Designing a minibinder for a Hymenobacter DUF7668 domain

The target, a DUF7668 domain-containing protein from Hymenobacter, posed a problem of mixed chemistry. Its site, largely strands and loops, placed nonpolar side chains among acidic and basic ones, so a binder had to cover greasy surface without stranding charges away from water.

Target sequence: MHGFNKKQVSATIQHIVHLLSSGGLEQVLQGGKPSRCATEDLNAVLAEHGQRFTLPAKAPKTYLTHGEGESAELYADIRLCVDGGPSDLVLRCTLFAEHNAGHYAYRVEDLLAP

Starting minibinder, 94 residues: DEDEDEEVDVSEEELEARRRAVERFRKLLKELRRAVRALPEPNPQAEYLLEELERALMLMEQIHGKKTKAAVFWFIYHAGSAERRAERLLRVLQ

This is the structural model for those sequences.
């Protein structure tokens, strides 16, 4: 991962999932850079697919992609757990190669459903 | 960190459907990019949605030909993101 430390990426993803499980979309949005996605659009996806984000039993499954160009951005698509089990929901985030409180800065981009 | 690379049986019909989806979004992206550039004044929401459509297509292109568990799982989500972003962008441009 160019410009990104694997342990810090994992810590960032765990931080995001923890915020989501403890305080929902509102908490995870407050913890990141201002999202450009409308909160009502995110809530509409959630309303169709489950009520409560929960922590996975193990590390969250994540698809990581480096952004192209000179900016150090990492795209993270995080599979979510809902109501105590795995779900079809994926939280899409951009991670930035700058630090904040032991994890990278991030921005929520979308909540994806199949 | 890489998702599962385990190979799975993917039909030629599914691979062709993925290729057609990628090509459809490439054509749509070209048209939408032109429309955003033609706006009389900058629209940050339109530019954001265009950027996200470009990212979704890039991700689809990276995996559409692969017969791995990761590709089977993630292509649907990337394609869904491209569809949602295009729909939102079309509404902004109206």
């Amino acid at each position: 991962m160019h410009g990104f430390n694997k342990k810090q990426v994992s810590a960032t993803i765990q931080h995001i999932v923890h915020l989501l499980s403890s305080g929902g979309l509102e908490q995870v949005l407050q913890g990141g850079k201002p999202s450009r996605c409308a909160t009502e659009d995110l809530n509409a996806v959630l309303a169709e697919h489950g009520q409560r984000f929960t922590l996975p039993a193990k590390a969250p499954k994540t698809y990581l992609t480096h952004g192209e160009g000179e900016s150090a951005e990492l795209y993270a698509d995080i599979r979510l757990c809902v109501d105590g089990g795995p779900s079809d929901l994926v939280l899409r985030c951009t991670l930035f190669a700058e630090h904040n409180a032991g994890h990278y800065a991030y921005r929520v981009e979308d909540l994806l459903a199949p | 960190d890489e998702d599962e690379d385990e190979e799975v049986d993917v039909s030629e019909e599914e691979l062709e459907a993925r290729r057609r989806a990628v090509e459809r979004f490439r054509k749509l992206l070209k048209e939408l990019r032109r429309a955003v550039r033609a706006l009389p004044e900058p629209n940050p929401q339109a530019e954001y949605l265009l950027e996200e459509l470009e990212r979704a297509l890039m991700l689809m292109e990276q995996i559409h030909g692969k017969k791995t568990k990761a590709a089977v799982f993630w292509f649907i989500y990337h394609a869904g993101s491209a569809e949602r972003r295009a729909e939102r962008l079309l509404r902004v441009l109206q």

All structures and effects on binding described here came from computational prediction, not from experiment. Each variant was made from, and compared with, the best design up to that point, called the parent.

1. Y48R, F73V and R88V were made together. Binder Tyr48 had touched target Arg36, Cys37 and the Glu109 backbone, Phe73 had rested on target Arg79, and Arg88 had paired with target Asp41. With these replacements in place, predicted binding fell. No reliable pose emerged, and the blame could not be divided among them.

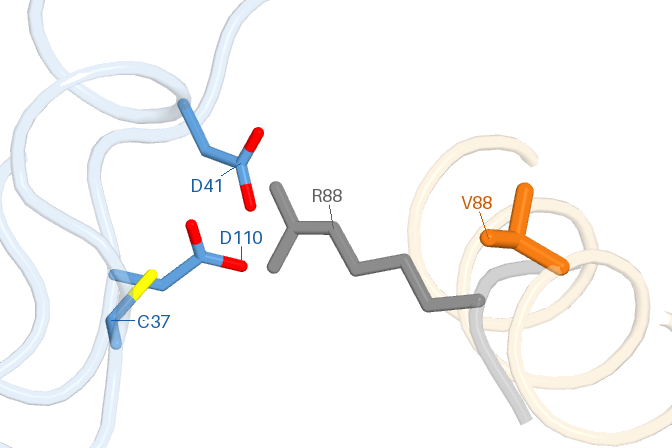
R88V overlaid on the parent's pose near target Cys37, Asp41 and Asp110, with the old side chain gray, the new orange and target residues blue. Only one of the repeated predictions is pictured each time, with dashes for its possible hydrogen bonds; some don't hold up in repeat predictions, and the text doesn't count them.

2. W74L shrank a residue of binder helix 3 that lay against target Tyr63, Asp77 and Val90. Compared with the parent, it produced about equivalent predicted binding. Leucine kept the first two contacts while binder Phe73 reached Val90, suggesting that the large ring was dispensable.

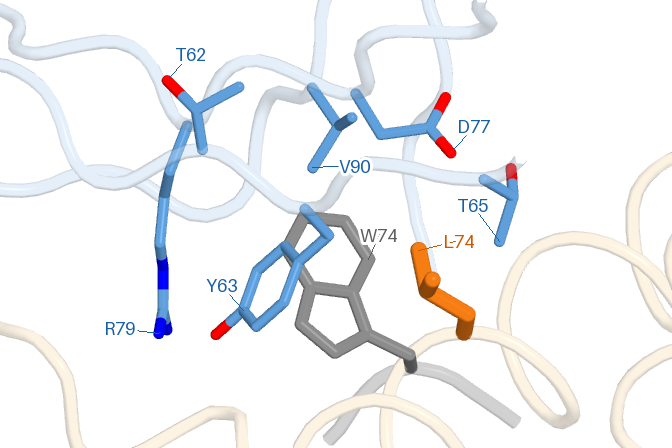
W74L beside target Tyr63, Asp77 and Val90.

3. E52R reversed a charge on binder helix 2 that sat near the similarly charged target Glu109. For modelled binding, it was detrimental. The complex could not be placed with confidence; perhaps nearby target Arg36 and Arg92 repelled the arginine.

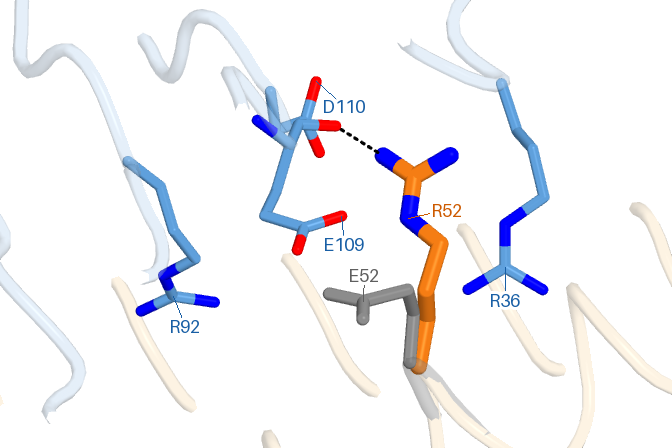
E52R among target Arg36, Arg92, Glu109 and Asp110.

4. W74Y put a different aromatic ring where tryptophan met target Tyr63, Asp77 and Val90. Predicted binding rose, and this variant became the parent. Tyrosine kept those contacts, reached target Arg79 and hydrogen-bonded to the Asp77 backbone, probably suiting this partly polar patch better.

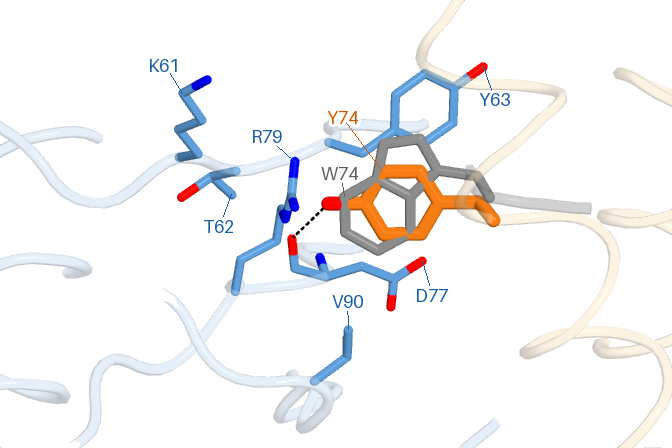
W74Y beside target Tyr63, Asp77, Arg79 and Val90.

5. Q62L, Y77D and R85I came together. Binder Gln62 had grazed target Thr65, Tyr77 had covered target Asp88, Val90 and Leu112 through Pro114, and Arg85 had bonded to target Asp110 and the Glu109 backbone. The set produced far looser computed binding, with no dependable pose. A charge on nonpolar surface and a lost salt bridge were both plausible causes.

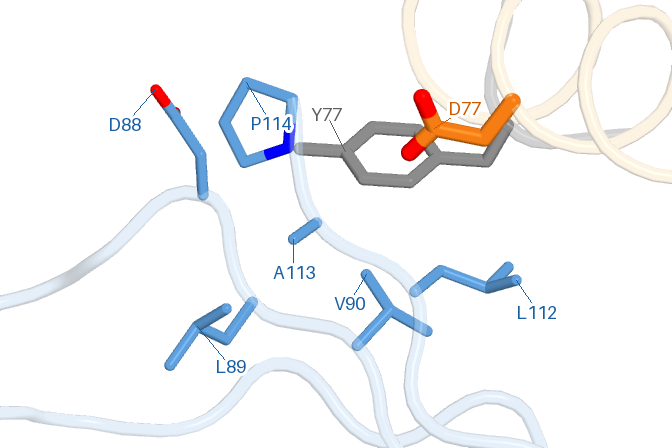
Y77D near target Asp88, Val90, Leu112 and Pro114.

6. Y48F removed the hydroxyl from the binder ring lying on target Arg36 and Cys37. For predicted binding, it was roughly neutral. Phenylalanine still rested on Arg36, so the hydroxyl apparently added little.

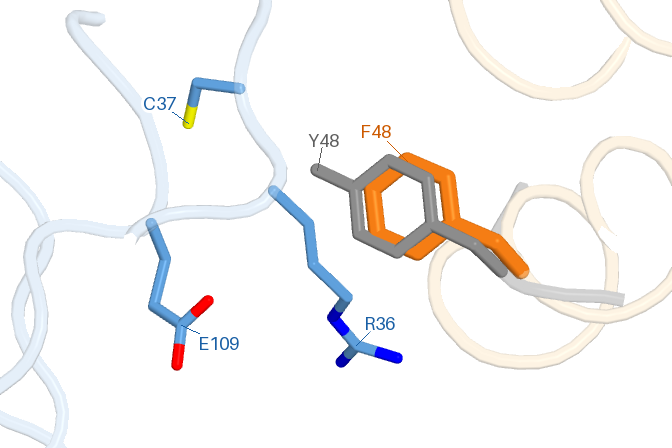
Y48F beside target Arg36, Cys37 and Glu109.

7. Y48Q, F73Q and Y74W changed three binder rings: Tyr48 on target Arg36 and Cys37, Phe73 on target Arg79 and Val90, and Tyr74 on the patch around target Asp77. With these in place, modelled binding fell sharply, and the pose became uncertain. Undoing W74Y and losing ring packing could each have contributed.

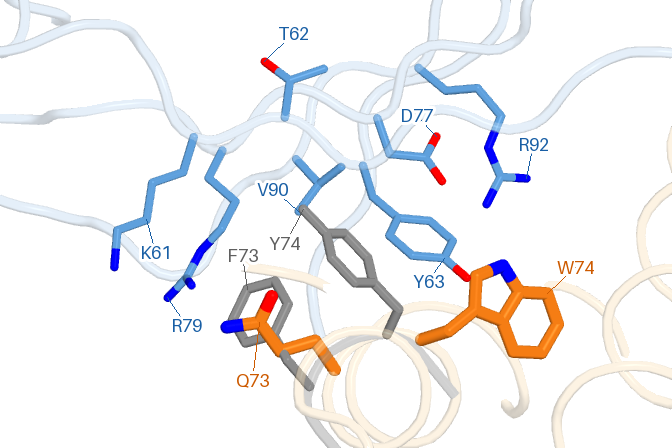
Y74W and F73Q overlaid on the parent's pose near target Tyr63, Asp77, Arg79 and Val90.

8. F73N exchanged the binder ring on target Arg79 and Val90 for a small amide. It produced much looser predicted binding than the parent, without a trustworthy pose. Asparagine was probably too short and polar to cover the valine and the arginine's hydrocarbon stem.

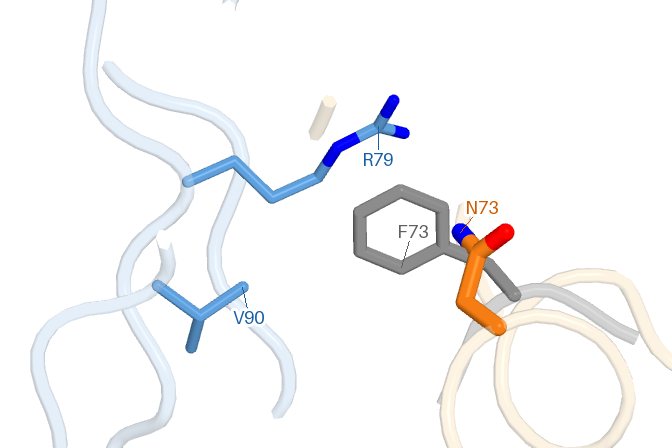
F73N overlaid on the parent's pose beside target Arg79 and Val90.

9. R55E reversed a helix 2 charge. Binder Arg55 had lain on target Tyr75, hydrogen-bonded to Thr94 and paired with Glu109, though close to Arg107. For computed binding, the replacement was strongly detrimental. No settled arrangement was found; glutamate presumably sacrificed packing and turned attraction to Glu109 into repulsion.

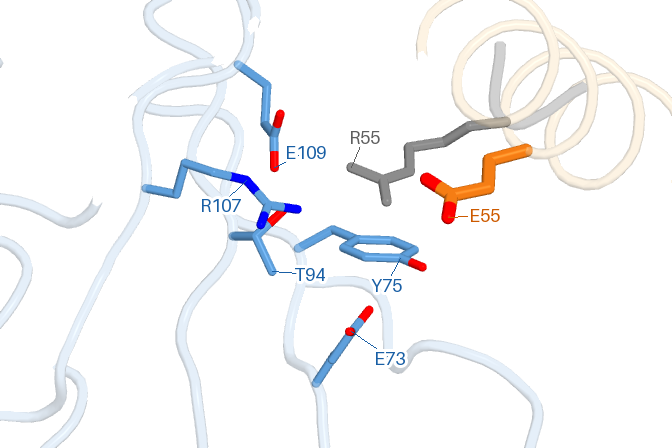
R55E overlaid on the parent's pose near target Tyr75, Thr94, Arg107 and Glu109.

10. Y77V shortened the helix 3 residue that hydrogen-bonded to the target's Asp88 backbone and covered its Val90 and Leu112 through Pro114. With valine in place, predicted binding rose greatly, giving a new parent. Valine sat against Val90, Leu112 and Pro114, while binder Glu52, Phe73 and His78 gained contacts with target Arg92, Asp88 and Asp77, respectively. A compact nonpolar group may have let the helices seat better.

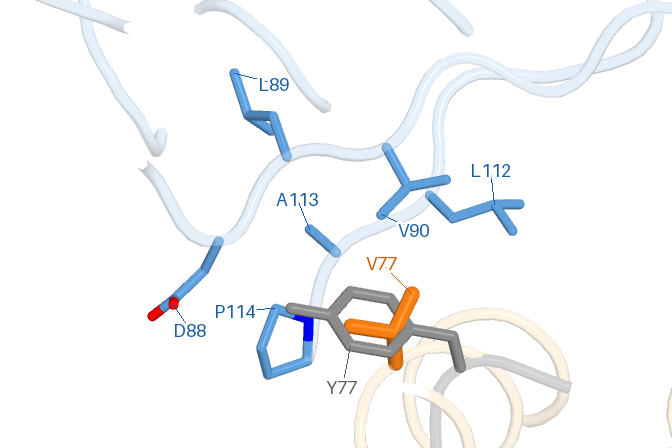
Y77V near target Asp88, Val90, Leu112 and Pro114.

11. S81A altered a binder serine that touched target Leu112 and hydrogen-bonded to the Ala113 backbone. Relative to the parent, it produced far looser modelled binding. Alanine only brushed Ala113, and binder Ile76 left target Pro114, suggesting that the hydroxyl had helped position helix 3.

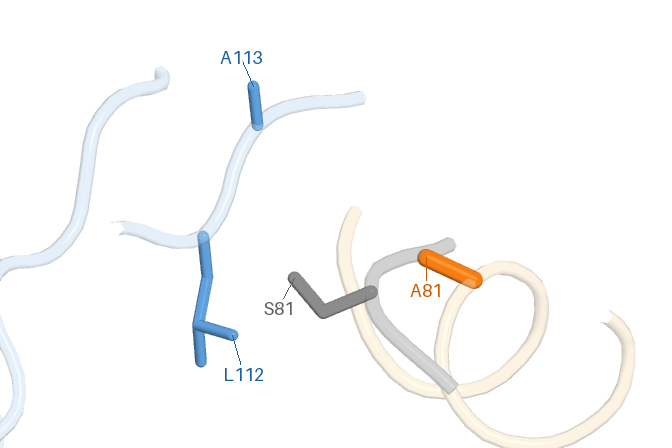
S81A beside target Leu112 and Ala113.

12. R88E replaced the binder arginine bridging target Asp41 and Asp110. For predicted binding, this was detrimental. Glutamate found no lasting partner, probably repelled by both carboxylates, and binder Ser81 lost its contacts too.

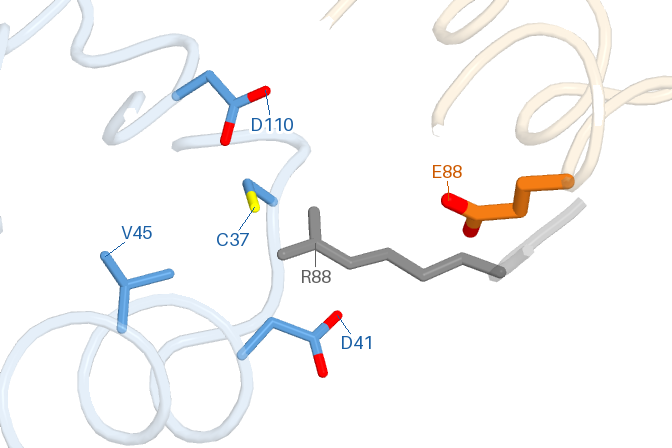
R88E near target Asp41 and Asp110.

13. H78W enlarged a binder residue that hydrogen-bonded to target Asp77 and lay against Arg92 and Leu112. With tryptophan in place, computed binding fell steeply. No credible pose remained, possibly because the larger ring did not fit these surroundings.

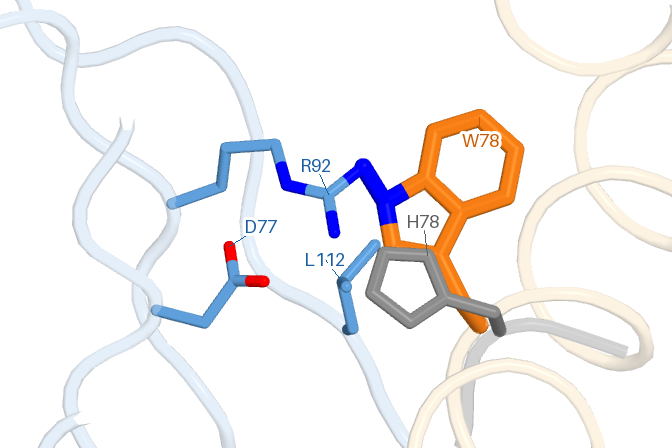
H78W among target Asp77, Arg92 and Leu112.

14. E52Q neutralized the binder glutamate that now paired with target Arg36 and Arg92 while still near Glu109. It produced essentially equivalent predicted binding. Glutamine made only glancing contacts, so lost attraction and relieved repulsion may have cancelled.

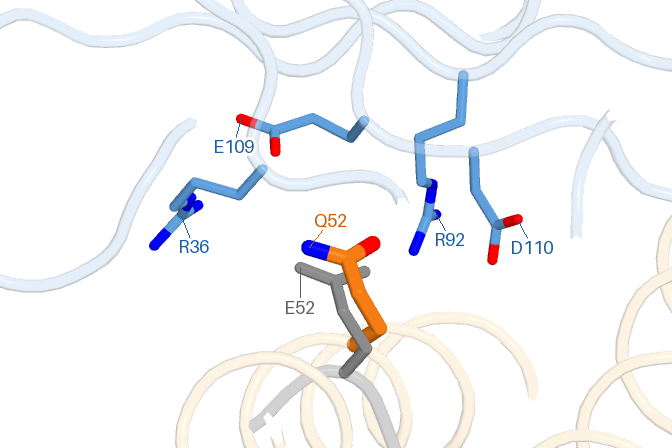
E52Q among target Arg36, Arg92, Glu109 and Asp110.

15. S81Y put a large ring where the binder's serine met target Leu112 and Ala113. For modelled binding, it was severely detrimental. The binder had no well-defined placement, most likely because tyrosine lacked room so near the target backbone.

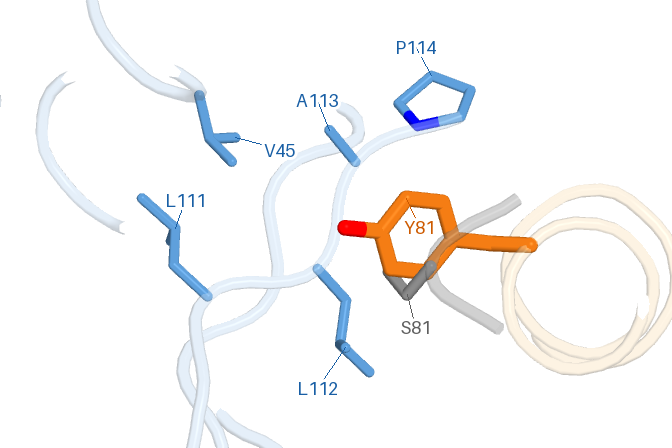
S81Y near target Val45, Leu112, Ala113 and Pro114.

16. A56S, I63V and H78W were combined. Binder Ala56 had lacked a stable contact, Ile63 had skimmed target Tyr63, and His78 had engaged target Asp77, Arg92 and Leu112. With all three in place, predicted binding rose, and the variant became the parent. Ser56 hydrogen-bonded to Arg92, Val63 and Trp78 both met Tyr63, and Trp78 kept the bond to Asp77. Since H78W alone had fared badly, one or both helix 2 replacements apparently helped accommodate it.

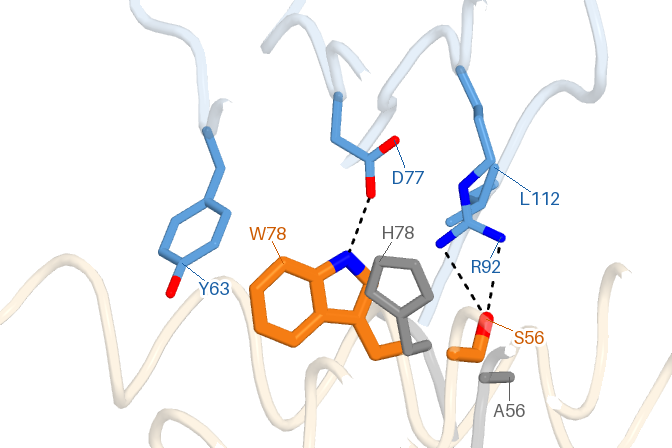
H78W and A56S near target Tyr63, Asp77, Arg92 and Leu112.

17. Q62R, I76L and R84A were made together. Binder Gln62 had hydrogen-bonded to target Tyr63, Ile76 had touched target Pro114, and Arg84 had bonded to the target backbone at Ala113 and Pro114. The set produced computed binding comparable to that of the parent, which was kept. Leu76 still met Pro114, but Arg62 made only faint contact and Ala84 none that persisted. The contacts did not explain why the lost bonds cost so little.

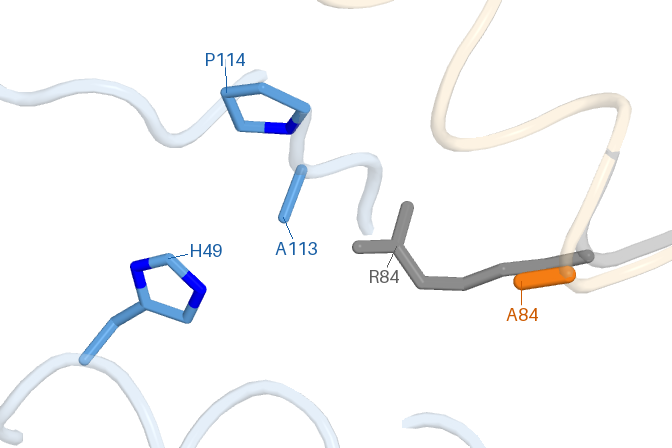
R84A near target His49, Ala113 and Pro114.

The best design was variant 16, carrying A56S, I63V, W74Y, Y77V and H78W. It was predicted to bind far better than the start, through a confidently modelled interface.

Final sequence: DEDEDEEVDVSEEELEARRRAVERFRKLLKELRRAVRALPEPNPQAEYLLEELERSLMLMEQVHGKKTKAAVFYFIVWAGSAERRAERLLRVLQ

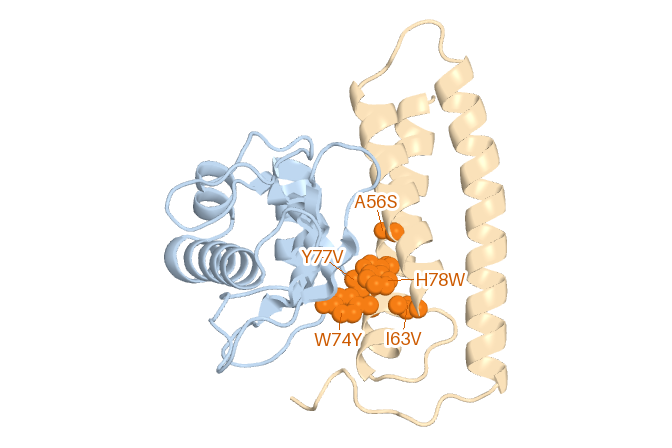
The whole final complex, with the target pale blue, the binder pale orange and side chains that differ from the start as orange spheres.

The predictions favored an interface centred on binder helix 3: phenylalanine at 73 over target Arg79 and Val90, tyrosine at 74 reaching the target's Asp77 backbone, and a compact nonpolar residue at 77 against target Val90, Leu112 and Pro114. They preferred small, polar serine at 81, and arginine at 88 facing target Asp41. Tryptophan at 78 was favored only in company with binder Ser56 and Val63.

On helix 2, the predictions favored arginine at 55 against target Tyr75, while tolerating tyrosine or phenylalanine at 48 and glutamate or glutamine at 52. They argued against acids at binder positions 55 and 88, arginine at 52, a small polar residue at 73, and either trimming Ser81 or replacing it with a bulky ring.